The DIX domain of human Dixin posed a problem of mixed chemistry: aromatic and aliphatic side chains lay exposed on its strands among lysines, next to a loop carrying a leucine close to charged residues. A binder had to cover the greasy parts while leaving the charges either solvated or paired.

Target sequence: CTKVLYFTDRSLTPFMVNIPKRLEEVTLKDFKAAIDREGNHRYHFKALDPEFGTVKEEIFHDDDAIPGWEGKIVAWVEEDH

Starting antibody Fv: VH: EVQLVQSGAEVKKPGSSVKVSCKASGGSVNLFYYSWVRQAPGQGLEWMGGIVPIIDEINYAQKFQGRVTITADESTSTAYMELSSLRSEDTAVYYCARVEDPDSEDFIWGQGTLVTVSS VL: NFMLTQPHSVSESPGKTVTISCTRSSGNIGRYNVYWYQQRPGSAPTTVIYRDDVRSSGVPDRFSGSIDSSSNSASLTISGLKTEDEADYYCQSFDGSFFSSVFGGGTKLTVL

A model of the two together, with the target as the first chain:
Amino acid sequence: CTKVLYFTDRSLTPFMVNIPKRLEEVTLKDFKAAIDREGNHRYHFKALDPEFGTVKEEIFHDDDAIPGWEGKIVAWVEEDH
Amino acid sequence: EVQLVQSGAEVKKPGSSVKVSCKASGGSVNLFYYSWVRQAPGQGLEWMGGIVPIIDEINYAQKFQGRVTITADESTSTAYMELSSLRSEDTAVYYCARVEDPDSEDFIWGQGTLVTVSS
Amino acid sequence: NFMLTQPHSVSESPGKTVTISCTRSSGNIGRYNVYWYQQRPGSAPTTVIYRDDVRSSGVPDRFSGSIDSSSNSASLTISGLKTEDEADYYCQSFDGSFFSSVFGGGTKLTVL
Repeated sequence: CTKVLYFTDRSLTPFMVNIPKRLEEVTLKDFKAAIDREGNHRYHFKALDPEFGTVKEEIFHDDDAIPGWEGKIVAWVEEDH
Repeated sequence: EVQLVQSGAEVKKPGSSVKVSCKASGGSVNLFYYSWVRQAPGQGLEWMGGIVPIIDEINYAQKFQGRVTITADESTSTAYMELSSLRSEDTAVYYCARVEDPDSEDFIWGQGTLVTVSS
Repeated sequence: NFMLTQPHSVSESPGKTVTISCTRSSGNIGRYNVYWYQQRPGSAPTTVIYRDDVRSSGVPDRFSGSIDSSSNSASLTISGLKTEDEADYYCQSFDGSFFSSVFGGGTKLTVL
């Protein structure tokens, strides 16, 4: 299982869910299904970039893999108006 | 109920640094959002920065970027704020505030720490 | 960056209703939570309202919070005003990745 910590626009404490897949197998589609939130959102994920260090990477496509951070998925889920 | 207890008042010289501690009496420090806020005499509240320790996510107010360092020590349930290159205008009461619990996201406040910067 | 603007002071008689505004300079105030704090002289602030309109534990029903998207503002309303309500009141809101925050300038409430 992959542990997921995510924040919304309206939370200061992370929500926690598990995805029954290995981190390297988790896609944005899997993430969306796990958090099950209504409406359109933008998704940023905490990642370690070899050149720039810790960054927040926006992921757009359902089939895209999600970057991990220290063996977890750390995300910001923002309403897209 | 969770309480936040801050370190005692300090008198500092210009150019030095101060590190204020904020110990939570109940539970782990690592999941909760902590905020550091200061109030100069006769002035309003000023946000300095915040931290979510478990994910090492730290944000500083632009005014303090480069001078403030916010950290946490999970083993002691303590958050810290260090302000360097102190000036007389840094004289203030420094507060920590923390989300009370994951379900409410109400804030609880420490008692405040007076830091006086004088020669 | 954004600013939150509050009136410097407001005053009203016991038993009446007062509203303290908190206007956001940029971005949508309704997107992020707004907090309201009360501070009596010589004391640390205490939370009155969190998440726009939820009263902190122990806060009387006469305190309420609201959001007005059309004016991009939040409001703290105190009905049935009591002399013990005399204090400074601050709003707080967030920006960007919601960990960055700003306080309003504060409002001194005087109960005549």

All structures here were computer models, and the effects on binding were predicted from them, not measured. Antibody residues are marked heavy or light and numbered sequentially along each chain; unmarked residues belong to the target.

## Candidate 1: heavy P102T/E105I

In CDR-H3, heavy Pro102 rested on Thr13, while heavy Glu105 lay against Ser11 and Leu12 and hydrogen-bonded to the backbone of Leu12 and Thr13. Replacing both left predicted binding about the same, so the starting design remained the current lead. The threonine made a backbone hydrogen bond to Thr13 and the isoleucine covered Leu12, perhaps offsetting the glutamate's lost bonds.

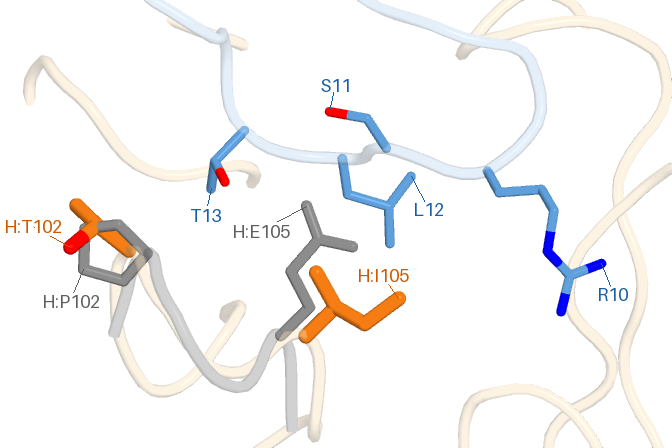
Heavy P102T/E105I beside Arg10 to Thr13, with old side chains gray, new ones orange and target residues blue. The close-ups each come from a single predicted structure, whose polar contacts are dashed; some don't hold up in repeat predictions, and the text doesn't count them.

## Candidate 2: heavy I55W / light R51W

Heavy Ile55 in CDR-H2 touched Phe7 and Val74, its backbone bonded to Lys46; light Arg51 in CDR-L2 had no lasting contact. The pair was predicted to bind worse. Heavy Trp55 spread across the strands from His44 to Trp76, while light Trp51 found no partner. The antibody shifted and heavy Glu57 lost its salt bridge to Lys46, suggesting that the added bulk disturbed a useful fit.

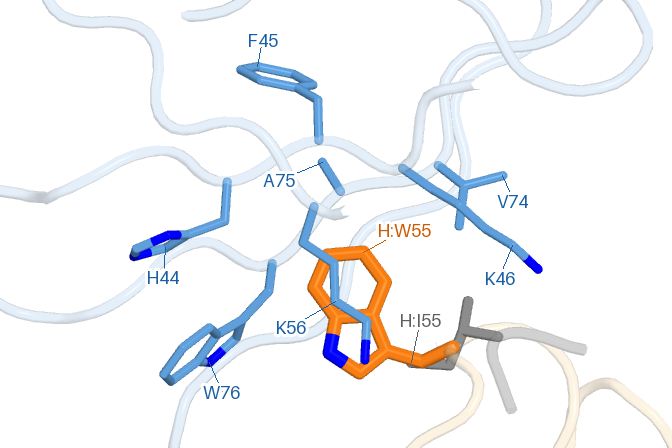
Heavy I55W with His44, Lys46, Lys56, Val74 and Trp76, the old binder overlaid on the new pose.

## Candidate 3: heavy F32H

Heavy Phe32 in CDR-H1 had no consistent hold on the target. Histidine made no appreciable difference to predicted binding, probably because it too stayed out of contact.

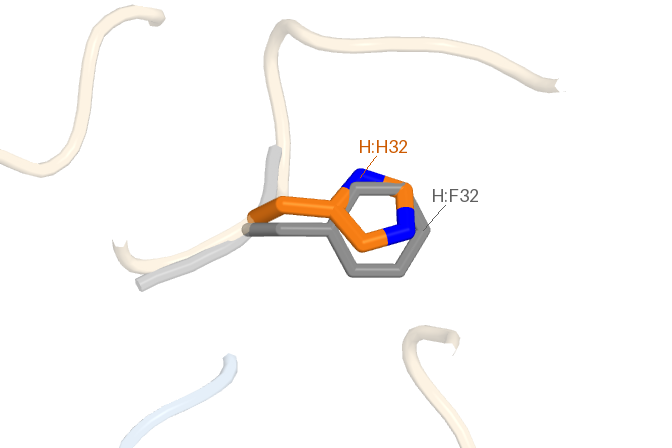
Heavy F32H, with no target residue near enough to draw.

## Candidate 4: heavy L31V

Its neighbour, heavy Leu31, only grazed Thr13 and Pro14. Predicted binding was essentially unchanged. Valine brushed the same residues, so side-chain length seemed to matter little at this rim.

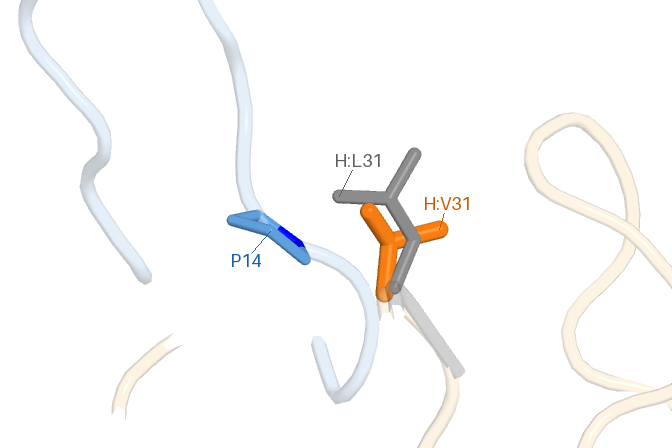
Heavy L31V near Pro14.

## Candidate 5: light N33S/F98L

Light Asn33 in CDR-L1 lay against Arg10, hydrogen-bonding to its side chain and backbone; light Phe98 in CDR-L3 had no regular partner. This candidate was predicted to bind about as well as the start and was not kept. Serine retained only the bond to the Arg10 backbone, while leucine reached Lys56, possibly an even trade.

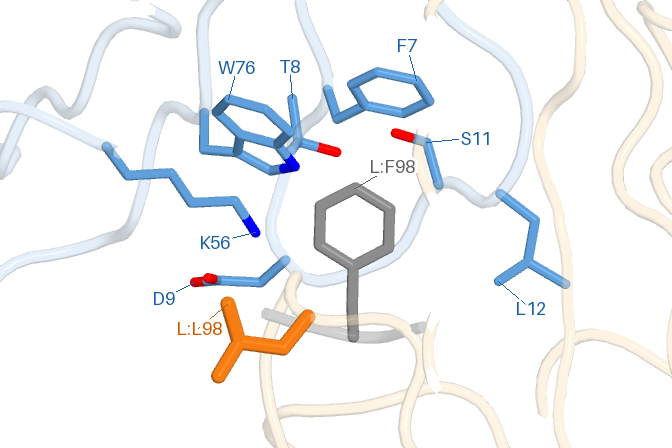
Light F98L with target residues including Phe7, Lys56 and Trp76.

## Candidate 6: light N33S/S97F

Light Asn33, the partner of Arg10, was now replaced along with light Ser97 in CDR-L3, which skimmed Lys56 and Trp76. The combination was predicted to bind slightly better and became the current lead. The phenylalanine settled against Trp76 and Glu78, whereas light Ser33 hardly reached Arg10. The ring's packing probably outweighed the lost hydrogen bonds.

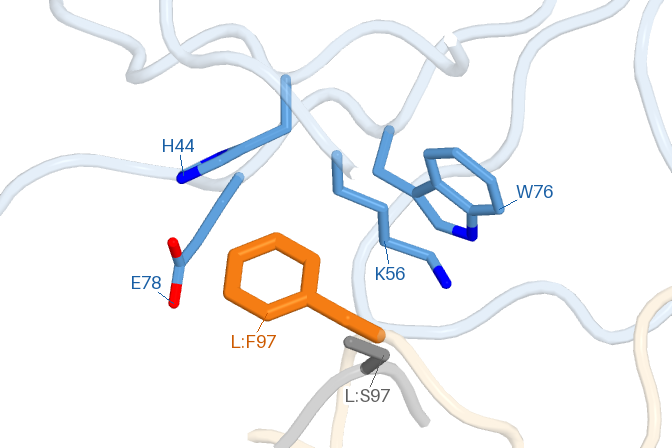
Light S97F among His44, Lys56, Trp76 and Glu78.

## Candidate 7: light S33N

Light Ser33, in marginal contact with Arg10, reverted to asparagine. Better binding was predicted, and this became the current lead. Asparagine recovered its hydrogen bonds and packing with Arg10, and the backbones of light Gly96 and Phe97 bonded to target Trp76 and Lys56, although light Arg31 lost its salt bridges. Only light S97F now differed from the start, isolating the ring as a gain.

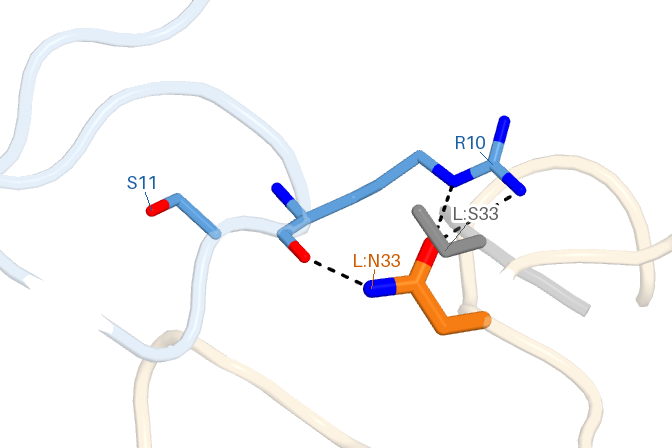
Light S33N beside Arg10 and Ser11.

## Candidate 8: heavy I54V / light G96T

Heavy Ile54 in CDR-H2 made glancing contact with Leu5, Trp69 and Lys72, and light Gly96 in CDR-L3 bonded through its backbone to Trp76. The prediction scarcely moved, and the current lead stood. Valine packed against Leu5; threonine kept the Trp76 bond, bonded to the backbone of Thr8 and Asp9, and touched Ser11 and Leu12. These added contacts did not explain the flat result.

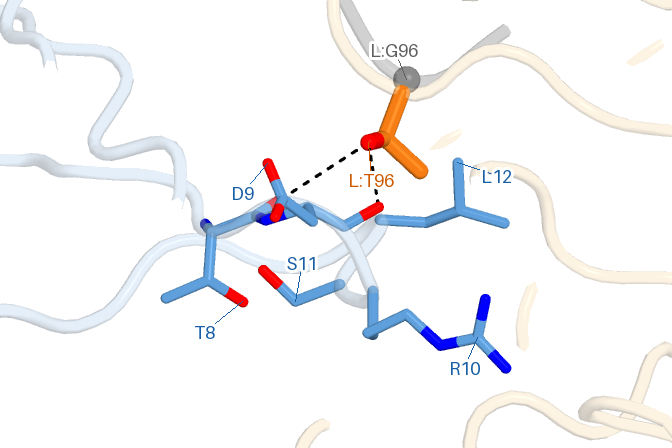
Light G96T against Thr8 to Leu12.

## Candidate 9: heavy Y33L

The ring of heavy Tyr33 in CDR-H1 lay against Leu12. With leucine there, the antibody was predicted to bind worse. The smaller side chain scarcely reached Leu12, and the CDR-L3 backbone bonds to Trp76 and Lys56 disappeared. Hydrophobicity alone was apparently insufficient without the ring's reach and broad face.

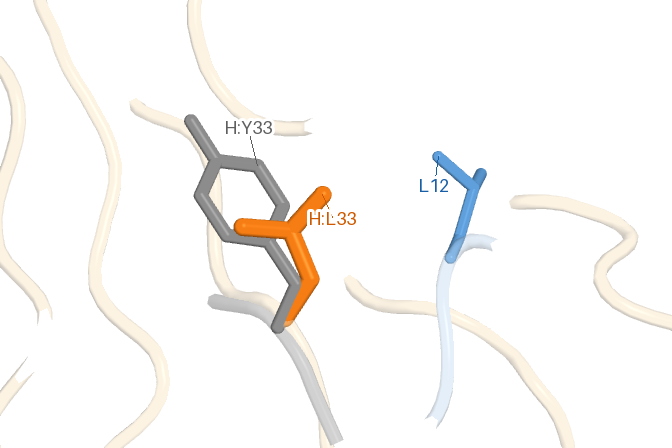
Heavy Y33L beside Leu12.

## Candidate 10: heavy F107Q / light N33S/G96T

Heavy Phe107 in CDR-H3 touched Leu12, light Asn33 held Arg10, and light Gly96 bonded to Trp76. The triple substitution was predicted to bind slightly better and was carried forward. Glutamine largely released Leu12, which light Tyr35 now contacted; serine kept the bond to the Arg10 backbone; and threonine again bonded to the backbone of Thr8 and Asp9. Light Arg31 also regained its salt bridge to Glu78. No single substitution could be credited.

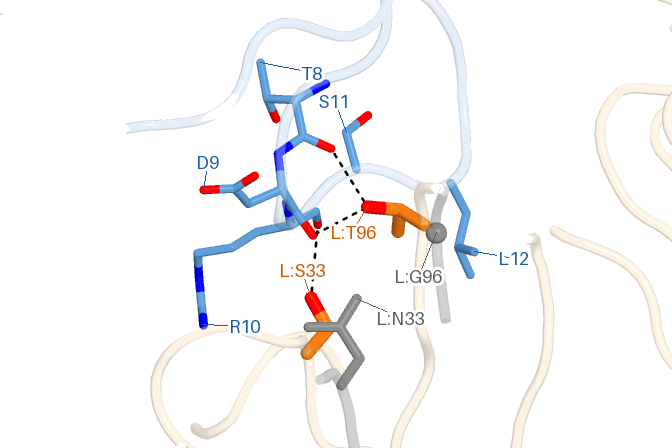
Light N33S/G96T along Thr8 to Leu12.

## Candidate 11: heavy D103E

Heavy Asp103 in CDR-H3 made no persistent contact. Lengthening it by a methylene gave a candidate predicted to bind better, and a new current lead. Glutamate merely brushed Phe15, but heavy Pro102 traded a backbone hydrogen bond for packing against Thr13 and Pro14, and heavy Val52 met Phe7. The benefit was probably indirect, through the seating of the loop.

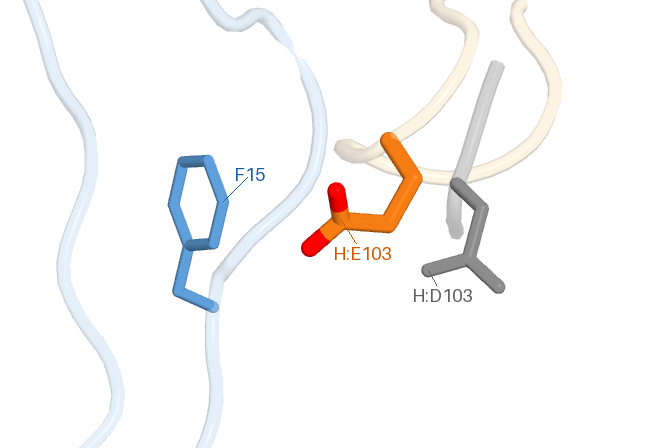
Heavy D103E near Phe15, the old binder overlaid on the new pose.

## Candidate 12: heavy V99A

Heavy Val99 in CDR-H3 sat against Leu12 and Thr13. Trimming it was roughly neutral for predicted binding, and valine stayed. Alanine only grazed Thr13 and heavy Pro102 lost packing, but new hydrogen bonds from heavy Glu105 to Ser11 and light Arg51 to the Arg10 backbone may have compensated.

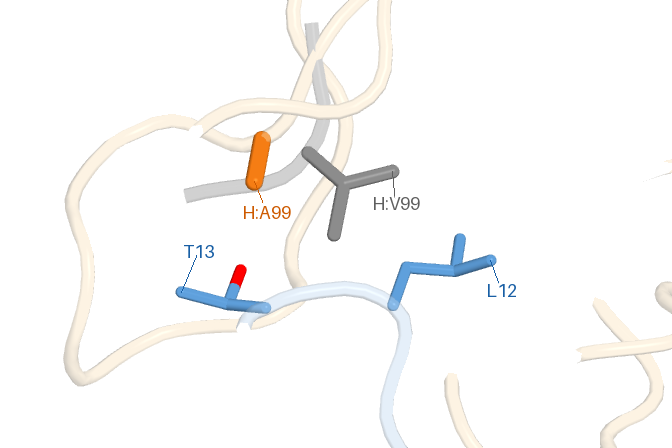
Heavy V99A beside Leu12 and Thr13.

## Candidate 13: heavy D56G/P102Q

Heavy Asp56 in CDR-H2 leaned on Trp69, and heavy Pro102 lay along Thr13, Pro14 and Phe15. This pair was predicted to bind slightly worse. Glycine and glutamine made backbone hydrogen bonds to Lys46 and Thr13, respectively, but the packing was gone. That loss, or greater loop flexibility, could have been responsible at either position.

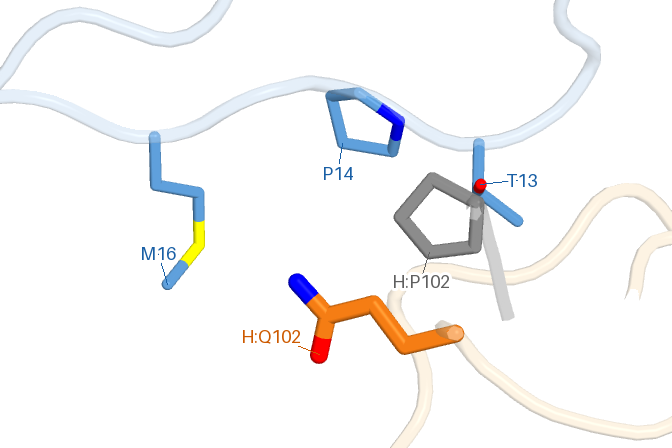
Heavy P102Q with Thr13, Pro14 and Met16, the old binder overlaid on the new pose.

## Candidate 14: heavy P102Y / light D52R

Heavy Pro102, covering Thr13 to Phe15, was changed together with light Asp52 in CDR-L2, which formed a salt bridge with Arg10. The prediction was for worse binding. Tyrosine packed against Pro14 and Met16 and bonded to their backbone, but the new arginine sat close to Arg10, and heavy Tyr33 lost Leu12. Charge repulsion was a plausible cause, though neither substitution was tried alone.

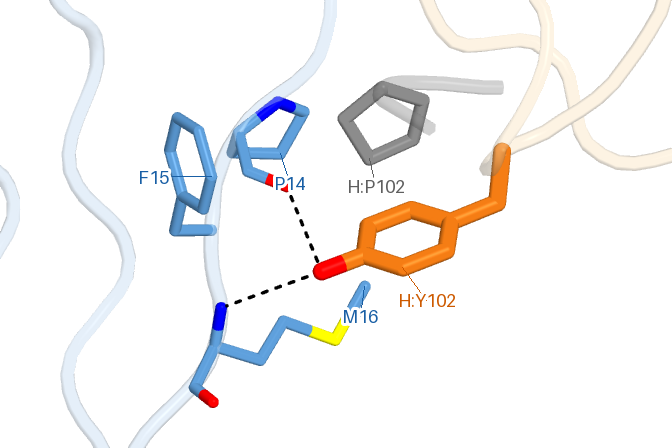
Heavy P102Y with Pro14, Phe15 and Met16, the old binder overlaid on the new pose.

## Candidate 15: heavy V99A / light F97R

Heavy Val99 touched Leu12 and Thr13, while light Phe97 nestled among His44, Lys56 and Trp76. This candidate was predicted to bind far worse. Arginine kept the backbone bond to Lys56 and reached Glu78 but gave up the ring's packing; alanine again just brushed Thr13. Since heavy V99A alone had been neutral, the likely cause was replacing the aromatic ring with a positive charge near Lys56.

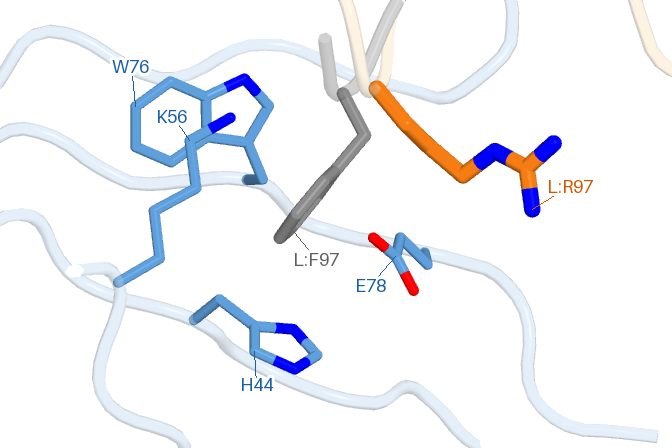
Light F97R among His44, Lys56, Trp76 and Glu78.

## The final design and what the site favoured

Candidate 11 was the best overall, carrying heavy D103E/F107Q and light N33S/G96T/S97F. It was predicted to bind far better than the start, with a confidently modelled interface.

Final sequence: VH: EVQLVQSGAEVKKPGSSVKVSCKASGGSVNLFYYSWVRQAPGQGLEWMGGIVPIIDEINYAQKFQGRVTITADESTSTAYMELSSLRSEDTAVYYCARVEDPESEDQIWGQGTLVTVSS VL: NFMLTQPHSVSESPGKTVTISCTRSSGNIGRYSVYWYQQRPGSAPTTVIYRDDVRSSGVPDRFSGSIDSSSNSASLTISGLKTEDEADYYCQSFDTFFFSSVFGGGTKLTVL

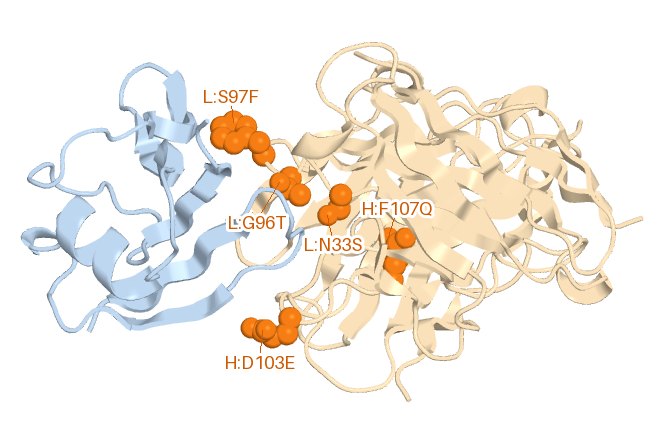
The final complex, with the target pale blue, the binder pale orange and substituted side chains as orange spheres.

On the strands, the predictions favoured an aromatic ring at light 97 against His44, Lys56 and Trp76, with heavy Ile55 and light Phe99 covering target Phe7 and Trp76. Around Leu12 they favoured keeping the ring of heavy Tyr33, accompanied by light Phe94. Glutamate was preferred to aspartate at heavy 103, apparently helping heavy Pro102 lie along Thr13 to Phe15. Light Thr96 and heavy Glu105 bonded to the target's backbone, though neither was shown to be essential.

The favoured design also paired the surrounding charges: heavy Glu57 with Lys46 and Lys56, light Asp52 with Arg10, and light Arg31 with Asp9 and Glu78. At light 33, asparagine was preferred in the only direct comparison, although the final design carried serine. The predictions argued against giving up the rings at heavy 33 or light 97 and, less certainly because the changes were paired, against bulk at heavy 55, a positive charge facing Arg10, or loss of packing at heavy 56 and 102.